Designing a minibinder against the HscB C-terminal domain protein of Chitinophaga

A tyrosine on one of the target's helices offers a binder both an aromatic ring to lean on and a hydroxyl group for hydrogen bonding. Beyond it lie leucines and methionines, edged with charged side chains. This site belongs to a co-chaperone HscB C-terminal oligomerisation domain-containing protein from Chitinophaga, and its partner here is a helical minibinder of 66 residues. All structures are computer models, and all outcomes are predictions from scoring them, not measurements.

Target sequence: MEYLDQLKGILEPGENFPLPELFKMEMLALTERLLELEMAASAEERAQFEKQVHELMGRQFLEVSEDIQAYARGKASLGQVTLLKEYYVKQKYCLRIMERLSTFASRDQVS

Starting binder: SGGDPEVDKVFYYLDIASPYVFKVAGKATKEQRKKIREIHRKSVMNPEDDAEKLKKGLEKKVKEIL

Predicted structure:
């Protein structure tokens, strides 16, 4: 998902964007799961977790797919910009999780 | 870099703590790894305000297990 490039700069550097509490708890739970997988995951457990995160990212994208197009055309409303800021933050955290999981796979393998 | 400050802090401390934890886990038994995982999780999810204090506290607790 490369839609984050279209949203580059939507947040000011260092801008705080508090997430809804339910989503913040979900991110913390995913981070706890990531920590479990770092030291002892089977290939099946990793694949299942990757699928879970990818499906979450896909659902997040579907919620704002039209808003992204409006933003790219310079026509997003203030409400749409707020939704896209939230989407941008959610996607960045999911990508950080995926990047770390990929790093663990490379460390654990002979390759 | 912008975002939720609480989640940003968790990822920041995860980046700080994980290299040490990963290194020592490679030499730990399965039972030791379970304990190390719990200490790592608690440190990252309830972090100190100071990254160096978090790292030293984590190292102390992990060494007690090994």
């Amino acid at each position: 998902m490369e839609y984050l490039d279209q949203l580059k700069g939507i947040l000011e550097p260092g801008e705080n964007f508090p997430l809804p509490e339910l989503f913040k708890m979900e991110m913390l739970a995913l981070t706890e799961r990531l920590l479990e997988l770092e030291m002892a995951a089977s290939a099946e457990e990793r694949a299942q977790f990757e699928k879970q995160v990818h499906e979450l990212m896909g659902r997040q994208f579907l919620e704002v797919s039209e808003d992204i197009q409006a933003y790219a055309r310079g026509k997003a409303s203030l409400g749409q910009v707020t939704l896209l800021k939230e989407y941008y933050v959610k996607q960045k955290y999911c990508l950080r999780i995926m990047e770390r999981l990929s790093t663990f796979a490379s460390r654990d393998q002979v390759s | 870099s912008g975002g939720d400050p609480e989640v940003d802090k968790v990822f920041y401390y995860l980046d700080i703590a994980s290299p040490y934890v990963f290194k020592v886990a490679g030499k730990a038994t399965k039972e030791q790894r379970k304990k190390i995982r719990e200490i790592h999780r608690k440190s990252v999810m309830n972090p100190e305000d100071d990254a160096e204090k978090l790292k030293k506290g984590l190292e102390k607790k992990v060494k007690e297990i090994l």

At the start, the binder's N-terminal loop runs along target residues Glu15 to Leu19. Its first helix gathers Val7, Asp8 and Phe11 around that tyrosine, target Tyr93, and continues past target Leu35 and Arg100 to Met39. Its second helix covers the target from Leu28 to Met39. Each step edits the binder and is compared with the running best, at first the starting design.

Step 1. V21A ranks about the same as the start and is not kept. Binder Val21, in helix 1, rests against target Met39, which the shorter alanine only grazes. Binder His40 picks up contact with Met39, perhaps making up the difference.

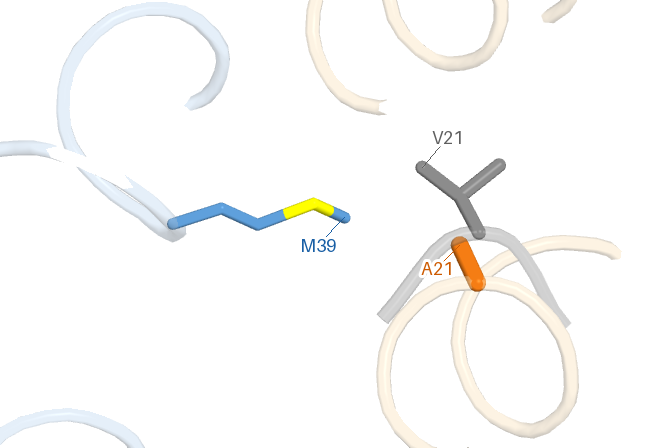
V21A beside target Met39, with the old side chain in gray, the new one in orange and the target in blue. The close-ups each come from a single predicted structure, whose polar contacts are dashed; the description keeps to bonds found in a majority of the models.

Step 2. R33W ranks far lower. Binder Arg33, in helix 2, only brushes target Met39, yet with tryptophan the model finds no reliable placement for the binder. So light a contact does not explain the drop, though the bulky ring or the lost charge may matter.

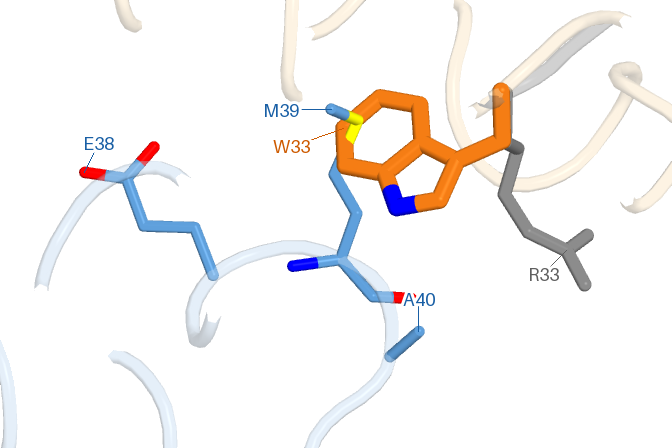
R33W, laid onto the earlier design's pose, with target Glu38, Met39 and Ala40.

Step 3. With D8V, the design is far less likely to bind, by the model. Binder Asp8, in helix 1, lies against target Tyr93 and hydrogen-bonds to it, while the variant has no dependable pose. Valine's side chain cannot form that bond, a plausible reason for the loss.

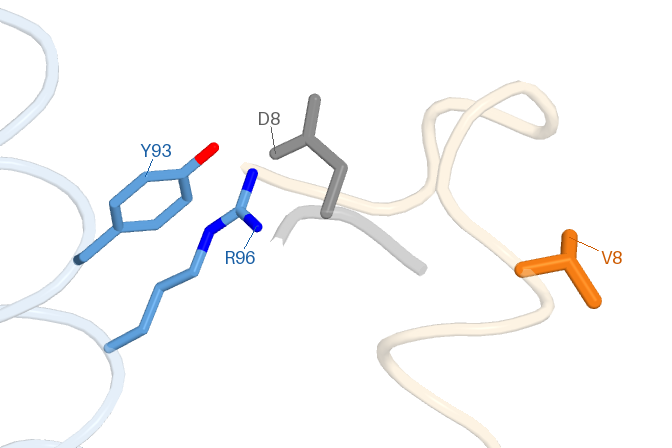
D8V, overlaid on the earlier pose, with target Tyr93 and Arg96.

Step 4. G2Q/E6D leaves the ranking essentially unchanged. Where binder Gly2 skims the target's loop, glutamine contacts Leu11 and hydrogen-bonds to the backbone of Leu11 and Glu12. In helix 1, aspartate preserves binder Glu6's salt bridge to target Lys24 but loses the packing. The added contacts bring no net gain, and neither edit is kept.

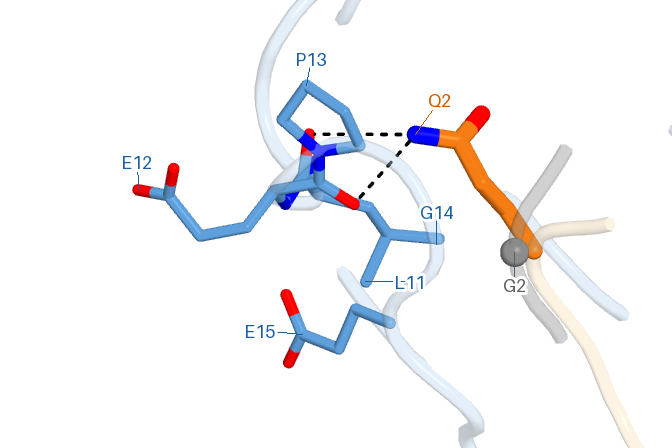
G2Q alongside the target loop from Leu11 to Glu15.

Step 5. L14D underperforms severely in silico. Binder Leu14, midway along helix 1, nestles against target Leu35 and Arg100, and the aspartate variant cannot be placed with confidence. Burying a carboxylate beside a leucine probably costs more than the nearby arginine can repay.

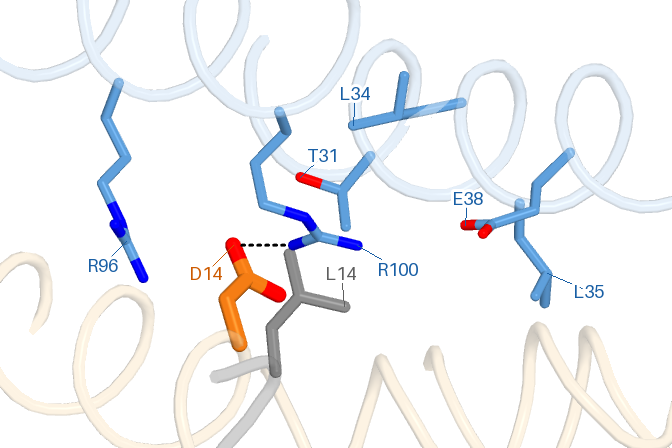
L14D among target Thr31, Leu34, Leu35, Glu38, Arg96 and Arg100.

Step 6. R37Q/R41H ranks about level with the running best and is set aside. On helix 2, glutamine retains binder Arg37's contacts with target Glu36 and Met39 and adds a hydrogen bond to the Leu35 backbone. Histidine turns binder Arg41's salt bridge with target Glu32 into a hydrogen bond. Neither positive charge seems essential when a polar substitute is present.

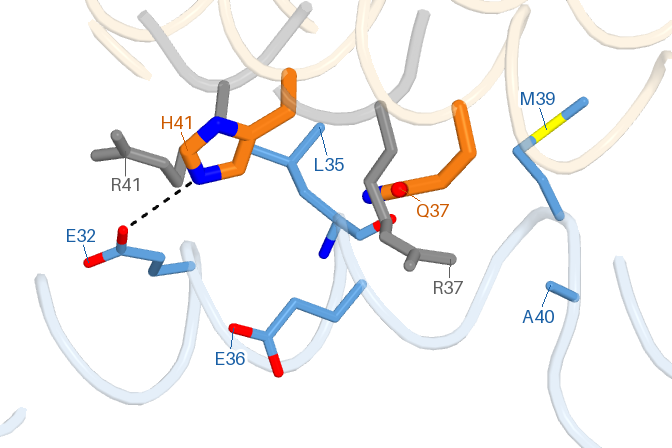
R37Q/R41H facing target Glu32, Leu35, Glu36, Met39 and Ala40.

Step 7. D4E ranks worse. Asp4, in the binder's opening loop, sits against target Pro18 and Leu19 and makes hydrogen bonds involving backbone atoms with target Phe17, Leu19 and Tyr93. The glutamate variant's pose is uncertain. Since the charge is the same, the extra methylene likely spoils a close geometric fit.

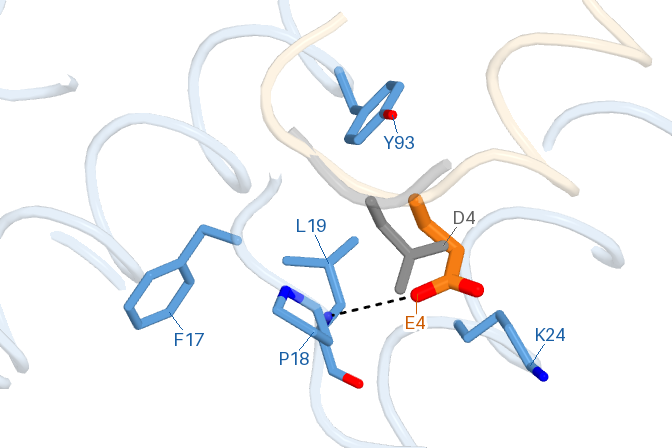
D4E with target Phe17, Pro18, Leu19, Lys24 and Tyr93.

Step 8. A25K outperforms the start in silico and becomes the running best. Binder Ala25, in the loop after helix 1, hardly reaches target Met39. Lysine lies along that methionine and forms a salt bridge with target Asp108, while binder Leu14 and Val21 gain contacts. These additions appear to outweigh the like charge of nearby target Arg46 and some contacts lost toward the binder's N-terminus.

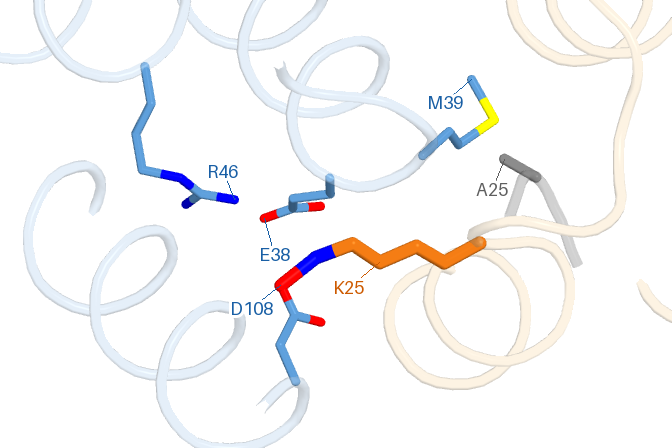
A25K, with the old binder laid onto the new pose, near target Glu38, Met39, Arg46 and Asp108.

Step 9. S1D/R33M is far inferior by the score. In the running best, binder Arg33 now forms a salt bridge with target Glu36 and touches Met39 and Ala40; methionine retains only a glancing contact with Met39. Binder residue 1, formerly a loosely engaged serine, gains a backbone hydrogen bond to target Lys92. Losing the arginine would fit step 2 as a cause, but the paired edits cannot be separated.

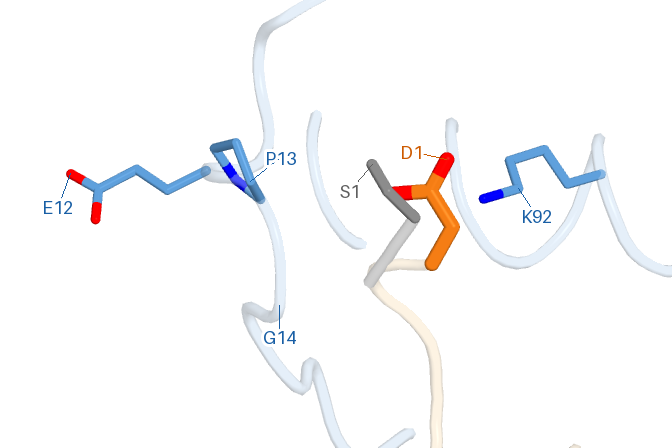
S1D near target Glu12, Pro13, Gly14 and Lys92.

Step 10. K25I ranks lower, so lysine stays. Isoleucine in this binder loop still touches target Met39 but cannot pair with target Asp108. With both alanine and isoleucine ranking below lysine, the advantage seems to come from a charge at the end of a long side chain.

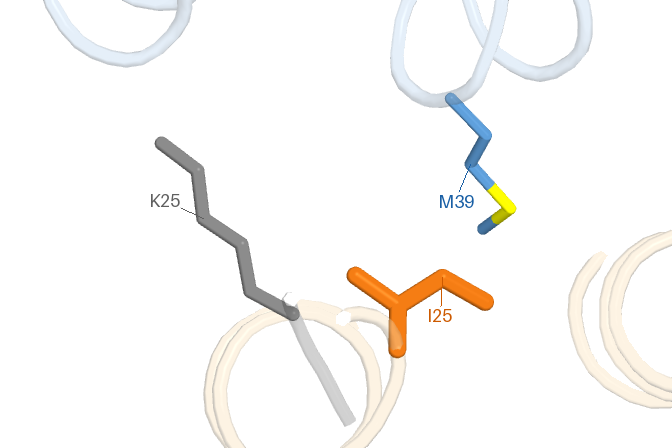
K25I beside target Met39, with the old binder laid onto the new pose.

Step 11. D8P ranks far worse. Binder Asp8's hydrogen bond to target Tyr93 is again removed, and no trustworthy pose emerges. Proline may also distort helix 1, but the missing polar group is what it shares with valine in step 3.

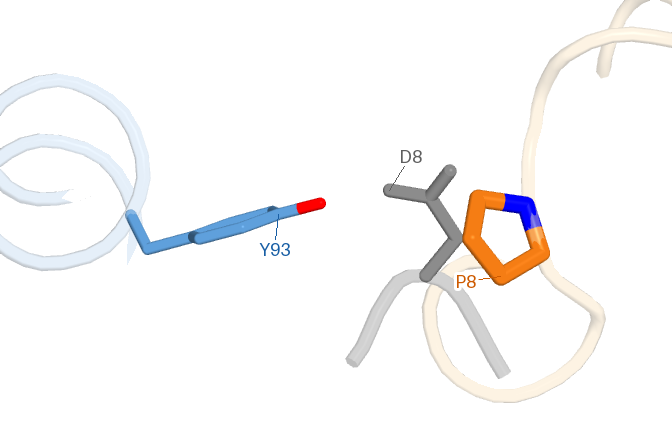
D8P, superimposed on the earlier pose, with target Tyr93.

Step 12. E6T/F11H makes binding less likely, by the model. Threonine gives up binder Glu6's salt bridge and scarcely reaches target Lys24. Histidine keeps binder Phe11's contacts with target Tyr93, Arg96 and Ile97, but brings a more polar ring to them. Either change in helix 1 could be responsible.

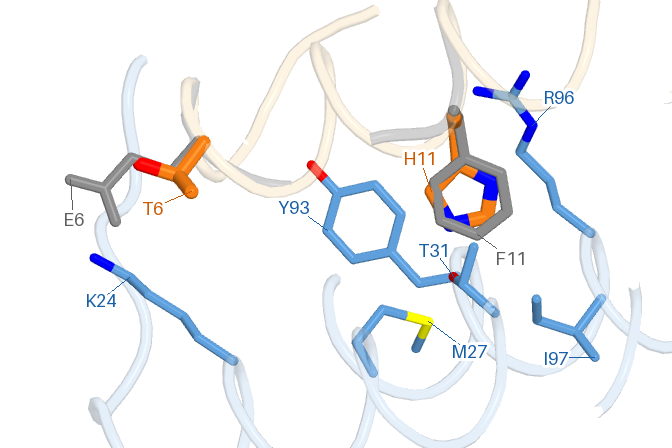
E6T/F11H with target Lys24, Met27, Thr31, Tyr93, Arg96 and Ile97.

Step 13. F11V performs about as well as the running best and is not adopted. Valine still meets target Tyr93 and Arg96 but loses Ile97, while binder Val7, Val10 and Tyr13 gain contacts with target Met27, Leu28 and Leu35. An aromatic ring appears optional here, perhaps because the helix can settle around a smaller nonpolar side chain.

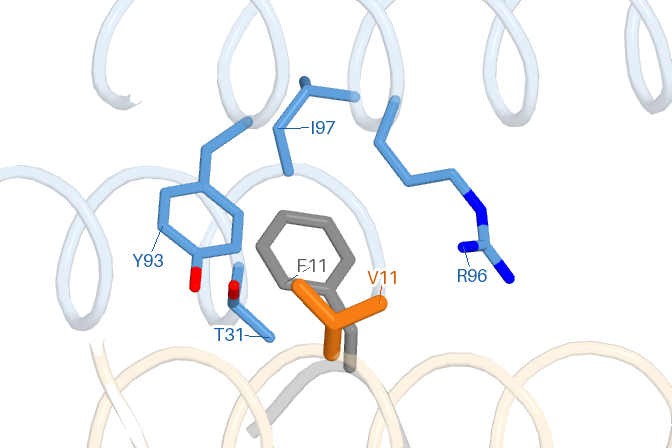
F11V against target Thr31, Tyr93, Arg96 and Ile97.

Step 14. K61L ranks far higher and joins A25K in the running best. Binder position 61 is in helix 3, where neither lysine nor leucine makes lasting contact with the target. Elsewhere, binder Val7, Val10 and Phe11 gain contacts with target Met27, Leu28 and Thr31, respectively. Leucine may steady the binder's fold and so help seat helix 1, but no direct contact explains the gain.

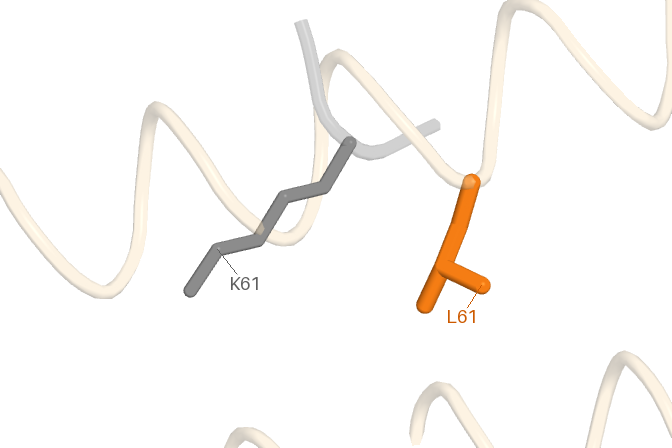
K61L, with no target residue near enough to be drawn.

Step 15. D15E/R41F makes little difference to the ranking and is dropped. Binder Asp15, in helix 1, pairs with target Arg96 and Arg100, whereas glutamate pairs only with Arg96. Phenylalanine keeps binder Arg41's contact with target Leu28 but loses the salt bridge to Glu32. As in step 6, that bridge looks dispensable.

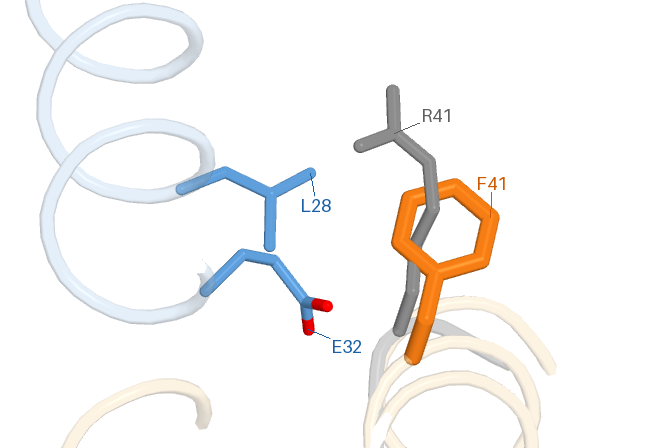
R41F next to target Leu28 and Glu32.

Step 16. G2E/R37K roughly ties with the running best, which stays. Glutamate at binder position 2 reaches target Leu11 and Pro13, where glycine offers little contact. Lysine maintains binder Arg37's salt bridge to target Glu36 without its packing against Glu32 and Glu36. Both positions seem tolerant of polar replacements.

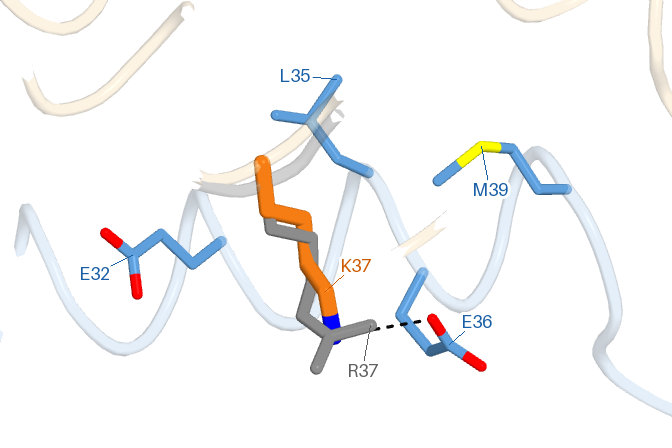
R37K with target Glu32, Leu35, Glu36 and Met39.

Step 17. V10I/V21A is superior by the score, and both edits are carried forward. Each keeps its valine's partners: target Leu28 and Thr31 for binder Ile10, and target Glu38 and Met39 for binder Ala21. Binder Ala17 gains contact with target Leu35, while binder Leu14 and Ser18 lose contacts with target Arg100. Since V21A alone is neutral in step 1, fuller packing by isoleucine is the likelier cause, although that comparison involves an earlier design.

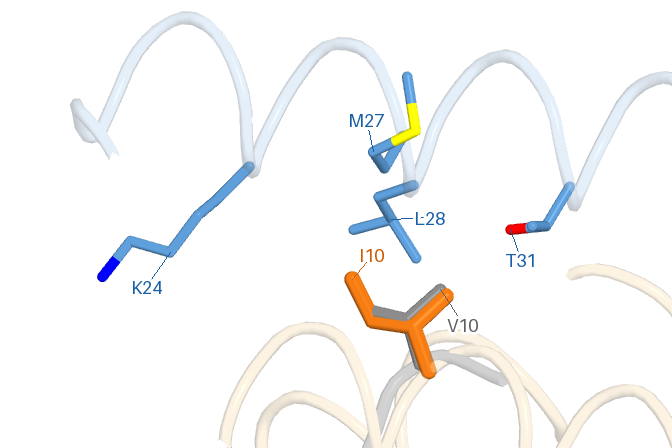
V10I among target Lys24, Met27, Leu28 and Thr31.

Step 18. D8N/P19A ranks much like the running best and is not retained. Asparagine preserves binder Asp8's hydrogen bond to target Tyr93, but loses the packing there and a salt bridge to target Arg96. Binder position 19, in helix 1, has no stable target contact as proline or alanine. Set beside valine and proline at position 8, this suggests that the hydrogen bond matters more than the charge.

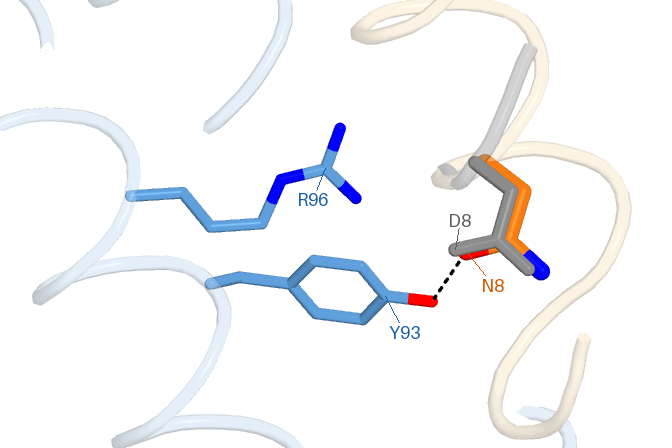
D8N beside target Tyr93 and Arg96.

Step 19. E6L/A21G underperforms by a wide margin in silico. Binder Glu6 pairs with target Lys24 despite nearby target Glu21, and binder Ala21 rests on target Glu38 and Met39; the variant has no reliable pose. Leucine cannot form the salt bridge, and glycine removes a side chain and tends to loosen helices, so either or both may contribute.

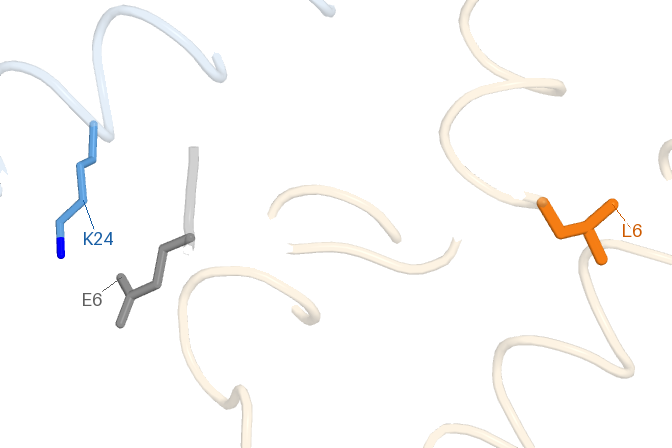
E6L, laid onto the earlier design's pose, with target Lys24.

The best design overall comes from step 17. It carries V10I/V21A/A25K/K61L, ranks far higher than the start and has a confidently predicted interface.

Final binder: SGGDPEVDKIFYYLDIASPYAFKVKGKATKEQRKKIREIHRKSVMNPEDDAEKLKKGLEKLVKEIL

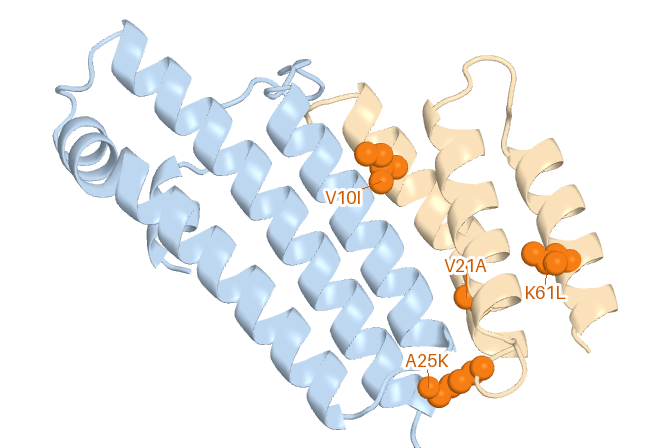
The whole final complex, with the target in pale blue, the binder in pale orange and the side chains that differ from the start as orange spheres.

The predictions favor a binder that lays a nonpolar helix face along target Met27, Leu28, Thr31 and Leu35. That means leucine at binder position 14, probably isoleucine at 10, and phenylalanine or valine at 11 beside target Tyr93, while alanine suffices at 21. Away from the interface, leucine is strongly preferred to lysine at 61.

Around that face, the predictions favor well-placed polar groups on the binder: a short aspartate at 4 against the target's loop, an acid at 6 for target Lys24, aspartate or asparagine at 8 for target Tyr93, lysine at 25 for target Asp108, and arginine at 33 near target Glu36. Binder positions 2, 15, 37 and 41 tolerate the substitutions tried. By the model, the changes to avoid are an acid at 14, a longer side chain at 4, a nonpolar residue at 8 or 25, and tryptophan at 33. Losing the acid at 6 also looks unfavorable, though that evidence comes only from paired edits.